Reshaping a minibinder against the ribosomal silencing factor RsfS

A loop phenylalanine stands out on the target, its ring met by several binder side chains at once. The target is the ribosomal silencing factor RsfS from a marine metagenome, possibly one domain of it, and the site spans strands, loops and an aromatic-rich helical stretch. The binder has 78 residues. All structures and outcomes here come from computation, not measurement.

Target sequence: MAIDPVSLNVKKLSSFTDYILIASGRSNRHIQSIGEKVIEDLKKNKIKPLGIEGQGSEGWLLIDLGDVVLHLMSADRRSFYDLEGLWDPNL

Starting binder: QVPATATIDARRRIAHVVAREPGKPRQHYVGRIDVELRPGRSRLRVRDPDTGAVLAEGEVPDEVLARPRSVVDVTLVR

In silico complex, binder last:
Amino acid sequence: MAIDPVSLNVKKLSSFTDYILIASGRSNRHIQSIGEKVIEDLKKNKIKPLGIEGQGSEGWLLIDLGDVVLHLMSADRRSFYDLEGLWDPNL
Amino acid sequence: QVPATATIDARRRIAHVVAREPGKPRQHYVGRIDVELRPGRSRLRVRDPDTGAVLAEGEVPDEVLARPRSVVDVTLVR
């Protein structure tokens, strides 16, 4: 399952979404597998994502749900980009 | 040219770019910021750190570069 999930309320920071969720996978394959399970679960609940980015990328996958944007990242990518710092609602 | 909006931290050199092409789902990019300093308005580029390719570019005033977080207009590079 996904590692160290974080939810960031960005309603006052962002014009494009309300929440950014960030979590890690152990490998690119694990990240892709988590993403596949998320999409399958959404389909069972009749929710269709607006878009998916990074399916060809190493260590990063984004699933856009509109009001929620999910980032699945390797630990290295997560630390490198520090999106938790960029989107910190207390900054 | 495809207009986009970047949320940036110039000190950490991180950008999250959101673009809306008409007729397509909105697109997201995360990249590293490269700044070419110029008098008055500096040139900002968002690059893919793996390939070095420029994903988006724009111009920013000096006060934007000093802020811990800013929202700026950029253009996707195809």

Each round makes one mutation in the running best, initially the starting binder, and compares the two.

Round 1. R26Y changes a binder loop arginine that forms a salt bridge with the target's Asp64, rests on Phe16 and hydrogen-bonds to the backbone of Phe16 and Gly66. Predicted binding is about the same, and arginine stays. The tyrosine trades those contacts for packing and a backbone-to-backbone hydrogen bond with the target's Leu50, which may make up for the loss.

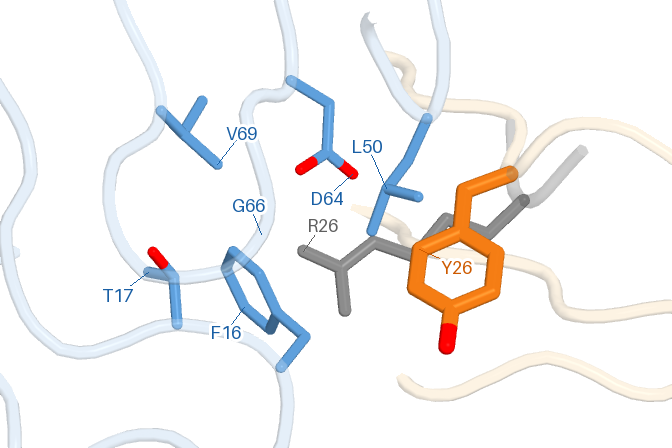
R26Y near the target's Phe16, Leu50 and Asp64, with the old side chain gray, the new one orange and target residues blue. Only one of the repeated predictions is pictured each time, with dashes for its possible hydrogen bonds; the description keeps to bonds found in a majority of the models.

Round 2. Q27G removes a side chain from the binder's third strand, where the glutamine only grazes the target's Glu53. The variant ranks far worse, and no reliable bound arrangement emerges. So small a contact hardly explains this. More likely, flexible glycine unsettles a strand whose neighboring residues engage the target.

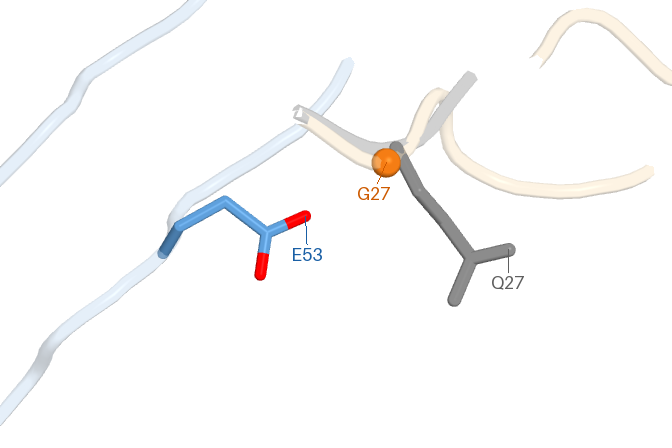
Q27G beside the target's Glu53.

Round 3. V30A shortens a valine further along that strand, which lies against the target's Trp60, Tyr81 and Leu83. The mutation is predicted to weaken binding greatly, leaving the binder without a dependable placement. Alanine's lone methyl group probably cannot fill the space among these hydrophobic side chains.

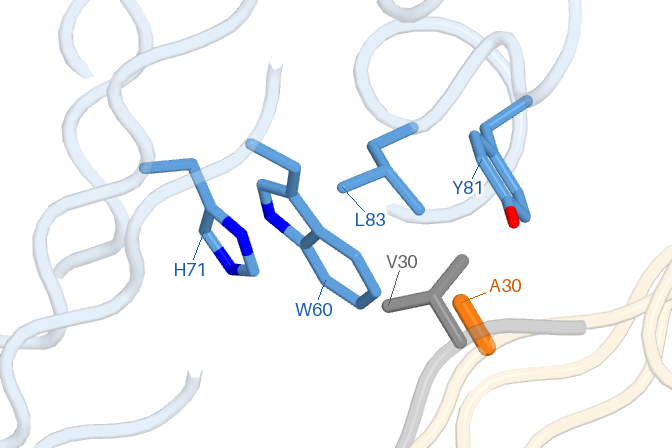
V30A among the target's Trp60, His71, Tyr81 and Leu83.

Round 4. R26G strips away the binder arginine that reaches the target's Phe16, Asp64 and Gly66. This design is expected to be a much weaker binder, and its position on the target is uncertain. Since tyrosine is tolerated, the salt bridge alone is an unlikely explanation. The loop may need a substantial side chain, or a backbone less mobile than glycine's.

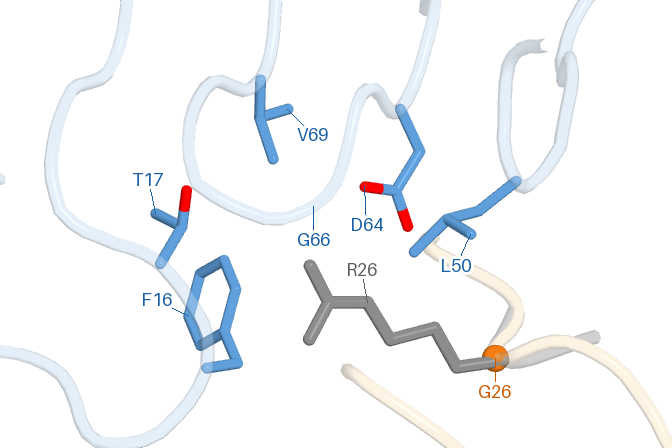
R26G laid onto the earlier design's pose, near the target's Phe16, Leu50 and Asp64.

Round 5. R69I alters another binder loop, where arginine lies against the target's Leu13 and Leu91 and hydrogen-bonds to the backbone of Leu86 and Asp88. Predicted binding is far weaker, with no convincing model of the complex. Isoleucine might seem a good match for two leucines, but it lacks both arginine's reach and its hydrogen-bond donors, a plausible cause of the drop.

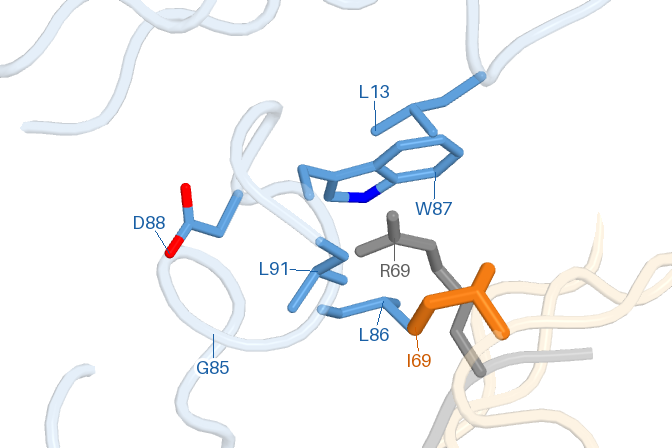
R69I near the target's Leu13, Leu86, Asp88 and Leu91.

Round 6. H28V replaces a third-strand histidine that packs against the target's Phe16, Leu62 and Asp64, hydrogen-bonds to Asp64 and makes a backbone hydrogen bond with Glu53. The variant is predicted to bind more weakly and is set aside. Valine keeps only the packing with Leu62 and Asp64. Nearby, the binder's His16 switches its hydrogen bond from the target's Trp87 to His71. A ring that can both pack and hydrogen-bond appears to suit this partly polar spot.

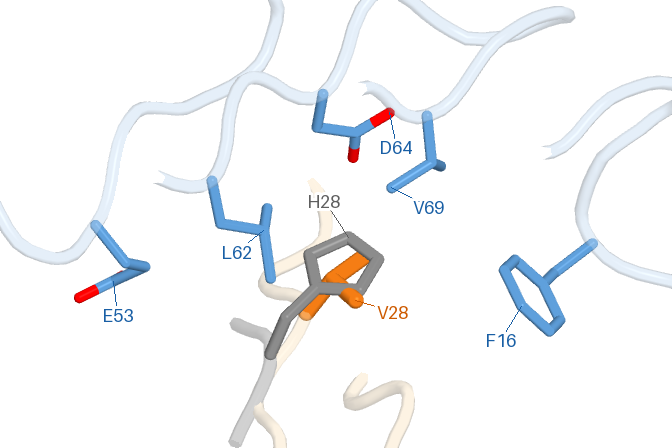
H28V with the target's Phe16, Glu53, Leu62 and Asp64.

Round 7. Q27V revisits the binder glutamine that brushes the target's Glu53. The mutation is predicted to strengthen binding, and this design becomes the running best. Valine scarcely touches Glu53 either, but its neighbors adjust. The binder's His28 gains packing on the target's Val69, and the binder's Arg26 exchanges its hydrogen bond to Gly66 for a backbone one with Leu50. Valine, branched at its beta carbon, favors strands, whereas glycine does not, so backbone preference could explain both results at this position.

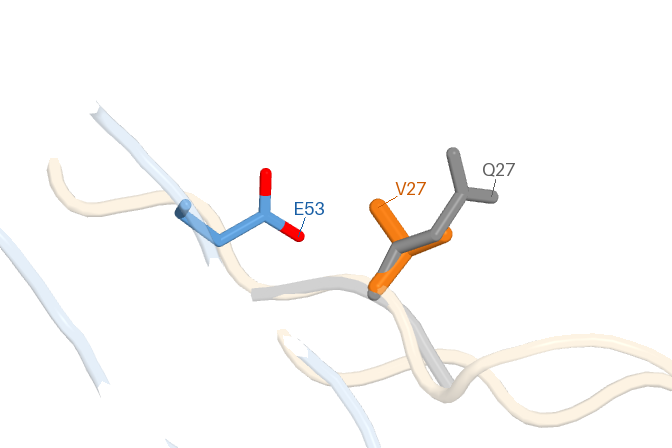
Q27V beside the target's Glu53.

Round 8. V30L lengthens the binder side chain that meets the target's Trp60, Tyr81 and Leu83. Predicted binding is stronger, so the running best now carries Q27V/V30L. Leucine keeps all three partners and also reaches the target's His71, suggesting that valine leaves room unfilled. The binder's Ile14 picks up the target's Phe80, while the Leu50 and Val69 contacts gained in round 7 disappear.

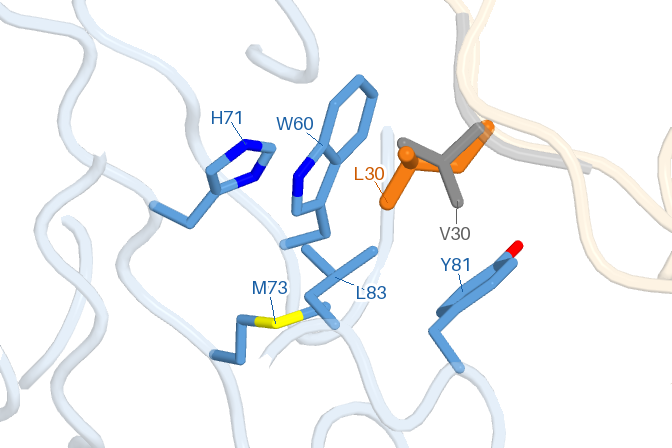
V30L among the target's Trp60, His71, Met73, Tyr81 and Leu83.

Round 9. R69E reverses the charge of the binder residue that touches the target's Leu13 and Leu91 and bonds to the backbone of Leu86 and Asp88. The design ranks worse, and arginine is retained. Glutamate only skims the target from Leu86 to Asp88 and at Leu91, and the binder's Pro68 loses its contact with Leu91. A carboxylate cannot donate hydrogen bonds to backbone carbonyls, and it may also be repelled by Asp88.

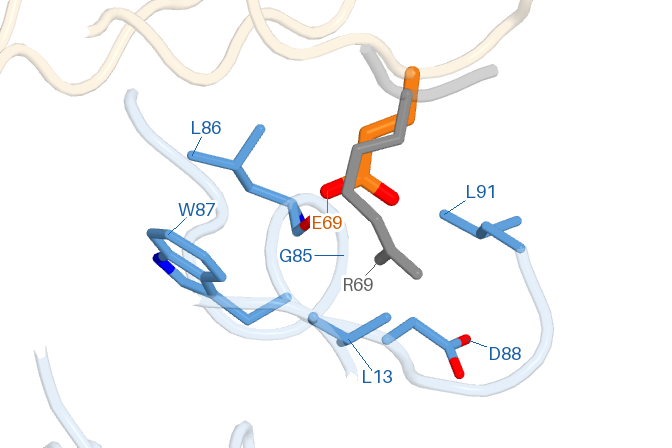
R69E near the target's Leu86, Trp87, Asp88 and Leu91.

Round 10. P68W puts a large aromatic in place of the binder's loop proline, which rests on the target's Leu91. The ranking is essentially unchanged, and proline stays. Tryptophan finds no lasting partner, so the proline's contact seems dispensable. The binder's Arg26 again moves from the target's Gly66 to Leu50, a switch that does not track the outcomes.

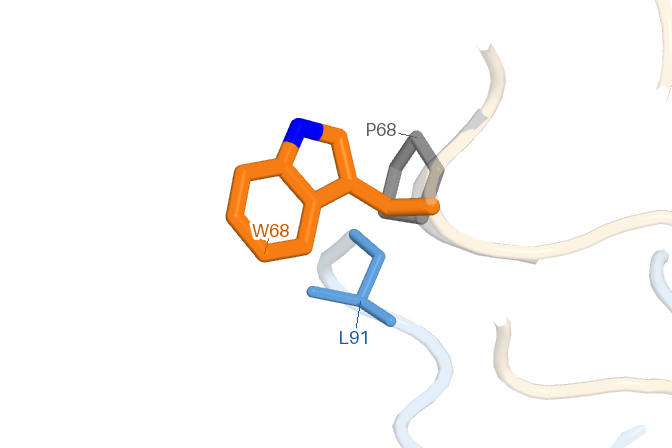
P68W beside the target's Leu91.

Round 11. T7V swaps a hydroxyl for a methyl in the binder's first strand, where threonine sits against the target's Leu86 and Trp87. The variant is predicted to bind about as tightly and is not adopted. Valine has nearly the same shape and meets the same two residues, so the hydroxyl apparently matters little.

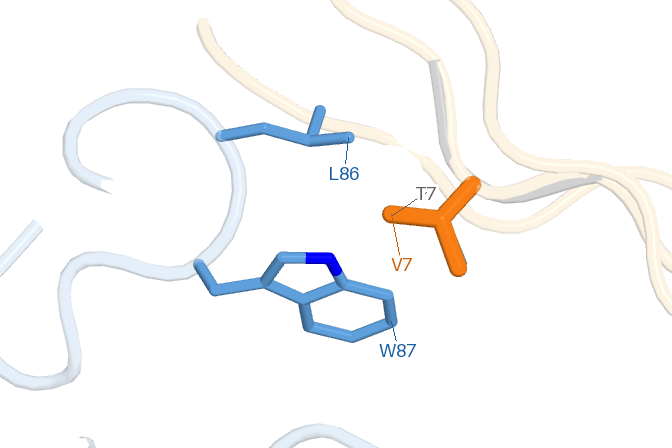
T7V against the target's Leu86 and Trp87.

Round 12. R32F exchanges a third-strand binder arginine that leans on the target's Phe80. Predicted binding hardly changes, and the running best stands. The new ring makes no persistent contact with the target. Placing one aromatic near another does not guarantee stacking, and the arginine's contact evidently contributes little.

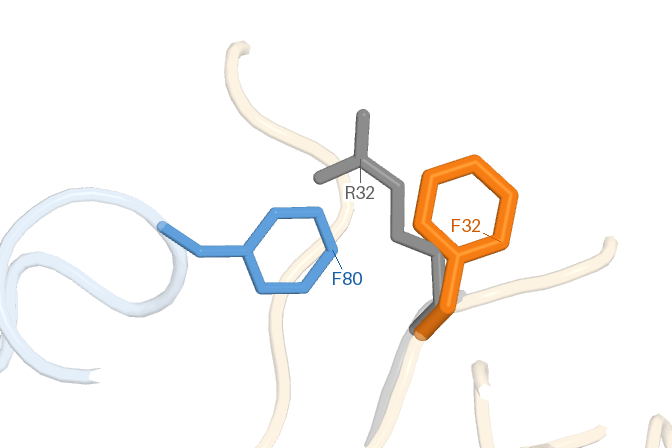
R32F near the target's Phe80.

Round 13. P25S changes a binder loop proline that just brushes the target's Leu50. The design ranks about level with the running best and is not kept. Serine's contact with Leu50 is equally faint. This position at the rim of the interface seems not to need proline's rigidity.

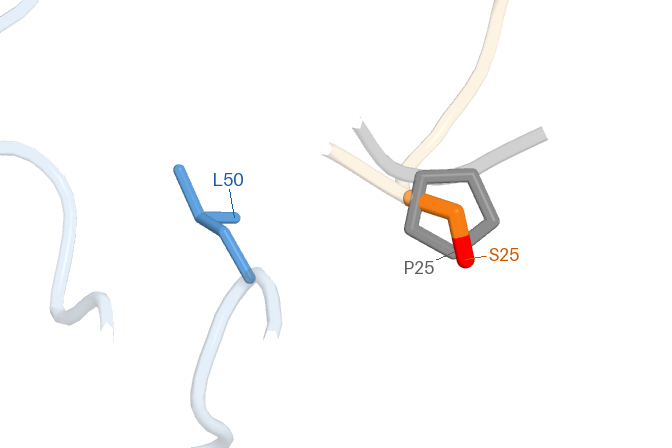
P25S beside the target's Leu50.

Round 14. T7L tries a longer side chain for the binder threonine on the target's Leu86 and Trp87. The result is expected to be neither a stronger nor a weaker binder, so threonine remains. Leucine keeps both partners and adds the target's Leu13, while the binder's Pro68 slips off Leu91. An added hydrophobic contact is not automatically a gain.

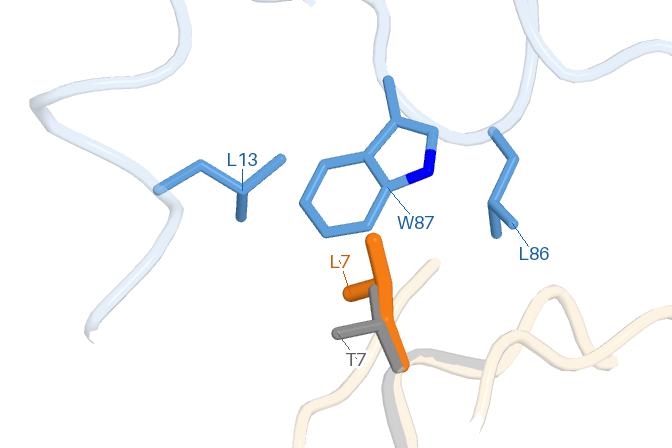
T7L with the target's Leu13, Leu86 and Trp87.

Round 15. L30I substitutes an isomer for the binder leucine that touches the target's Trp60, His71, Tyr81 and Leu83. The mutation is predicted to weaken binding, and leucine stays. Isoleucine misses His71, just as valine does, and the binder's Ile14 and Pro68 lose the target's Phe80 and Leu91, respectively. With volume unchanged, shape is the likely cause, as leucine branches farther from the backbone.

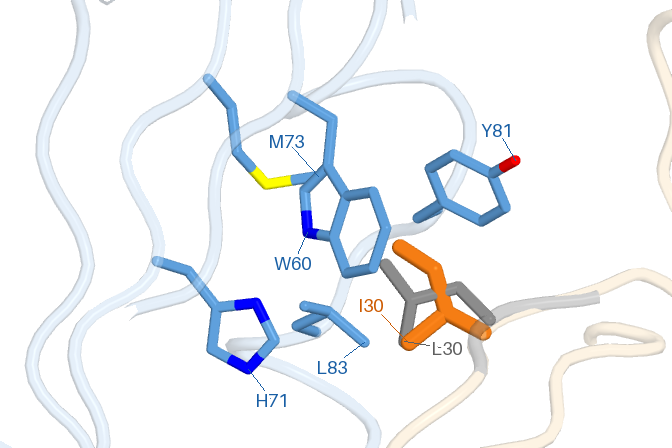
L30I among the target's Trp60, His71, Tyr81 and Leu83.

Round 16. I14V trims a residue in the binder's second strand that packs on the target's Phe80 and Tyr81. Predicted binding is comparable, and isoleucine is kept. Valine holds on to Tyr81 and touches Leu86 instead of Phe80, while the binder's Arg12 gains contact with the target's Gly85. This helical surface appears to accept either branched side chain.

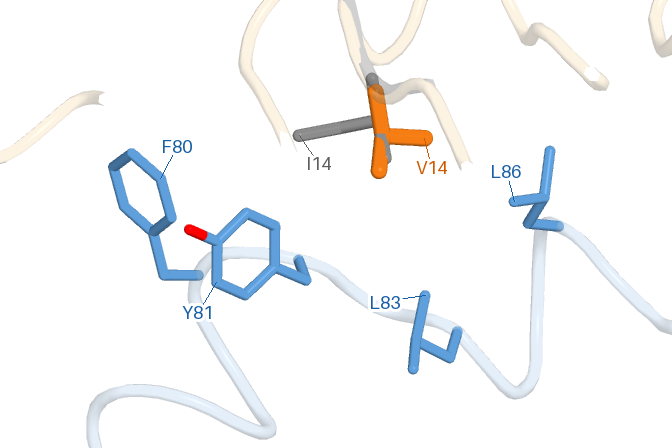
I14V near the target's Phe80, Tyr81 and Leu86.

Round 17. V18F enlarges a second-strand binder valine that contacts the target's Phe16. The variant is expected to be a stronger binder and takes over as the running best, carrying V18F/Q27V/V30L. The new ring packs on that same Phe16. The binder's Arg26 gives up its own packing there and its bond to Gly66, and settles against the target's Leu50. An aromatic face may cover Phe16 more fully than valine can, though the contacts alone do not establish this.

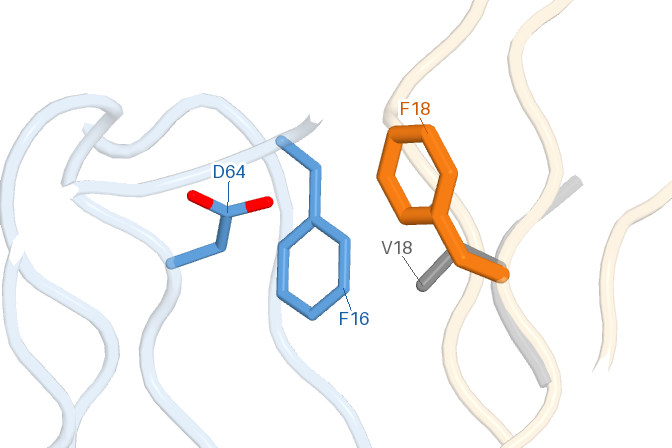
V18F near the target's Phe16 and Asp64.

Round 18. R69Y offers an aromatic in place of the binder arginine that spans the target's Leu13 and Leu91 and the backbone of Leu86 and Asp88. This design is predicted to bind more weakly and is dropped. Tyrosine packs on Leu13 and hydrogen-bonds to its backbone, but loses the other three partners. Taken with isoleucine and glutamate, this suggests that the spot prefers a long, flexible side chain with several hydrogen-bond donors.

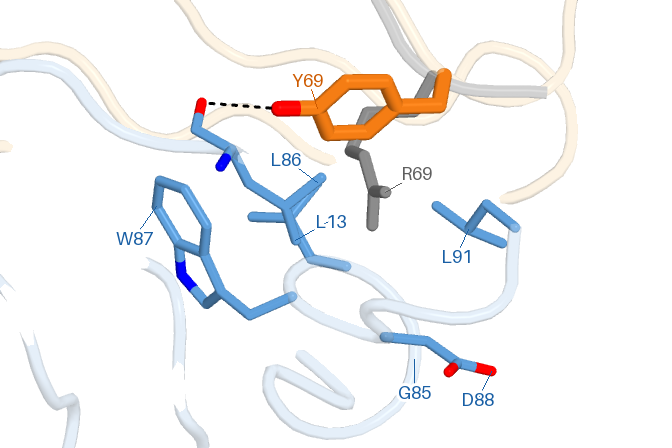
R69Y near the target's Leu13, Leu86, Asp88 and Leu91.

Round 19. L30S places a small polar residue where the binder's leucine meets the target's Trp60, His71, Tyr81 and Leu83. The variant ranks far worse and has no trustworthy bound arrangement, so leucine is retained. Like alanine, serine probably leaves a gap, and its hydroxyl is poorly suited to such hydrophobic surroundings.

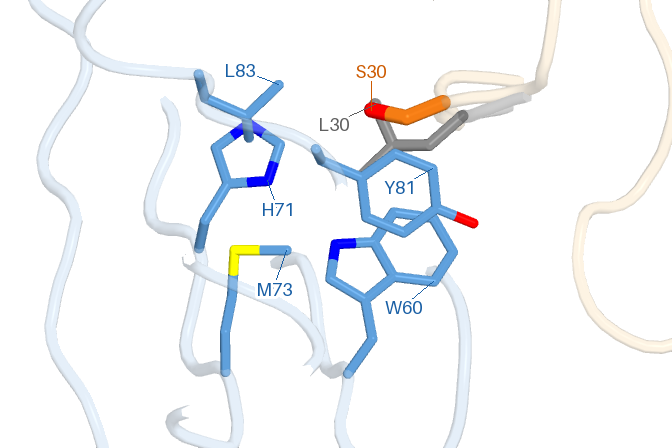
L30S laid onto the earlier design's pose, among the target's Trp60, His71, Tyr81 and Leu83.

The best design overall is the one from round 17, V18F/Q27V/V30L. It ranks far better than the starting binder, and its interface is predicted with confidence.

Final binder: QVPATATIDARRRIAHVFAREPGKPRVHYLGRIDVELRPGRSRLRVRDPDTGAVLAEGEVPDEVLARPRSVVDVTLVR

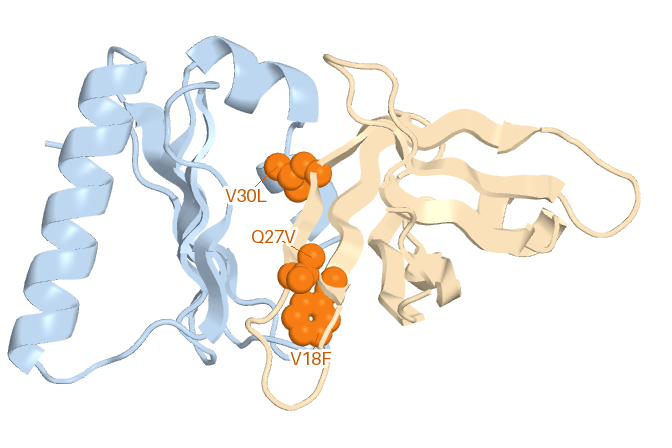
The whole final complex, with the target pale blue, the binder pale orange and the side chains that differ from the start as orange spheres.

Against this target, the predictions favor a well-fitted hydrophobic residue at binder position 30, where leucine reaches the target's Trp60, His71, Tyr81 and Leu83. Valine and isoleucine do less well, and alanine and serine far less well. Around the target's Phe16, they favor phenylalanine at binder position 18, histidine at 28 to pack and also bond with Asp64, and a large side chain such as arginine or tyrosine at 26. Position 27 does best with strand-favoring valine, despite hardly touching the target. Position 69 prefers arginine, which combines leucine packing with hydrogen bonds to the target's backbone at Leu86 and Asp88.

Binder positions 7, 14, 25, 32 and 68 tolerate the substitutions tried, without predicted gain. The binder's His16 packing and its salt bridges, Arg12 to the target's Asp82 and Asp50 to its Arg77, are present in the final model but untested. The predictions argue against glycine at 26 or 27, small residues at 30, valine at 28, and isoleucine, glutamate or tyrosine at 69.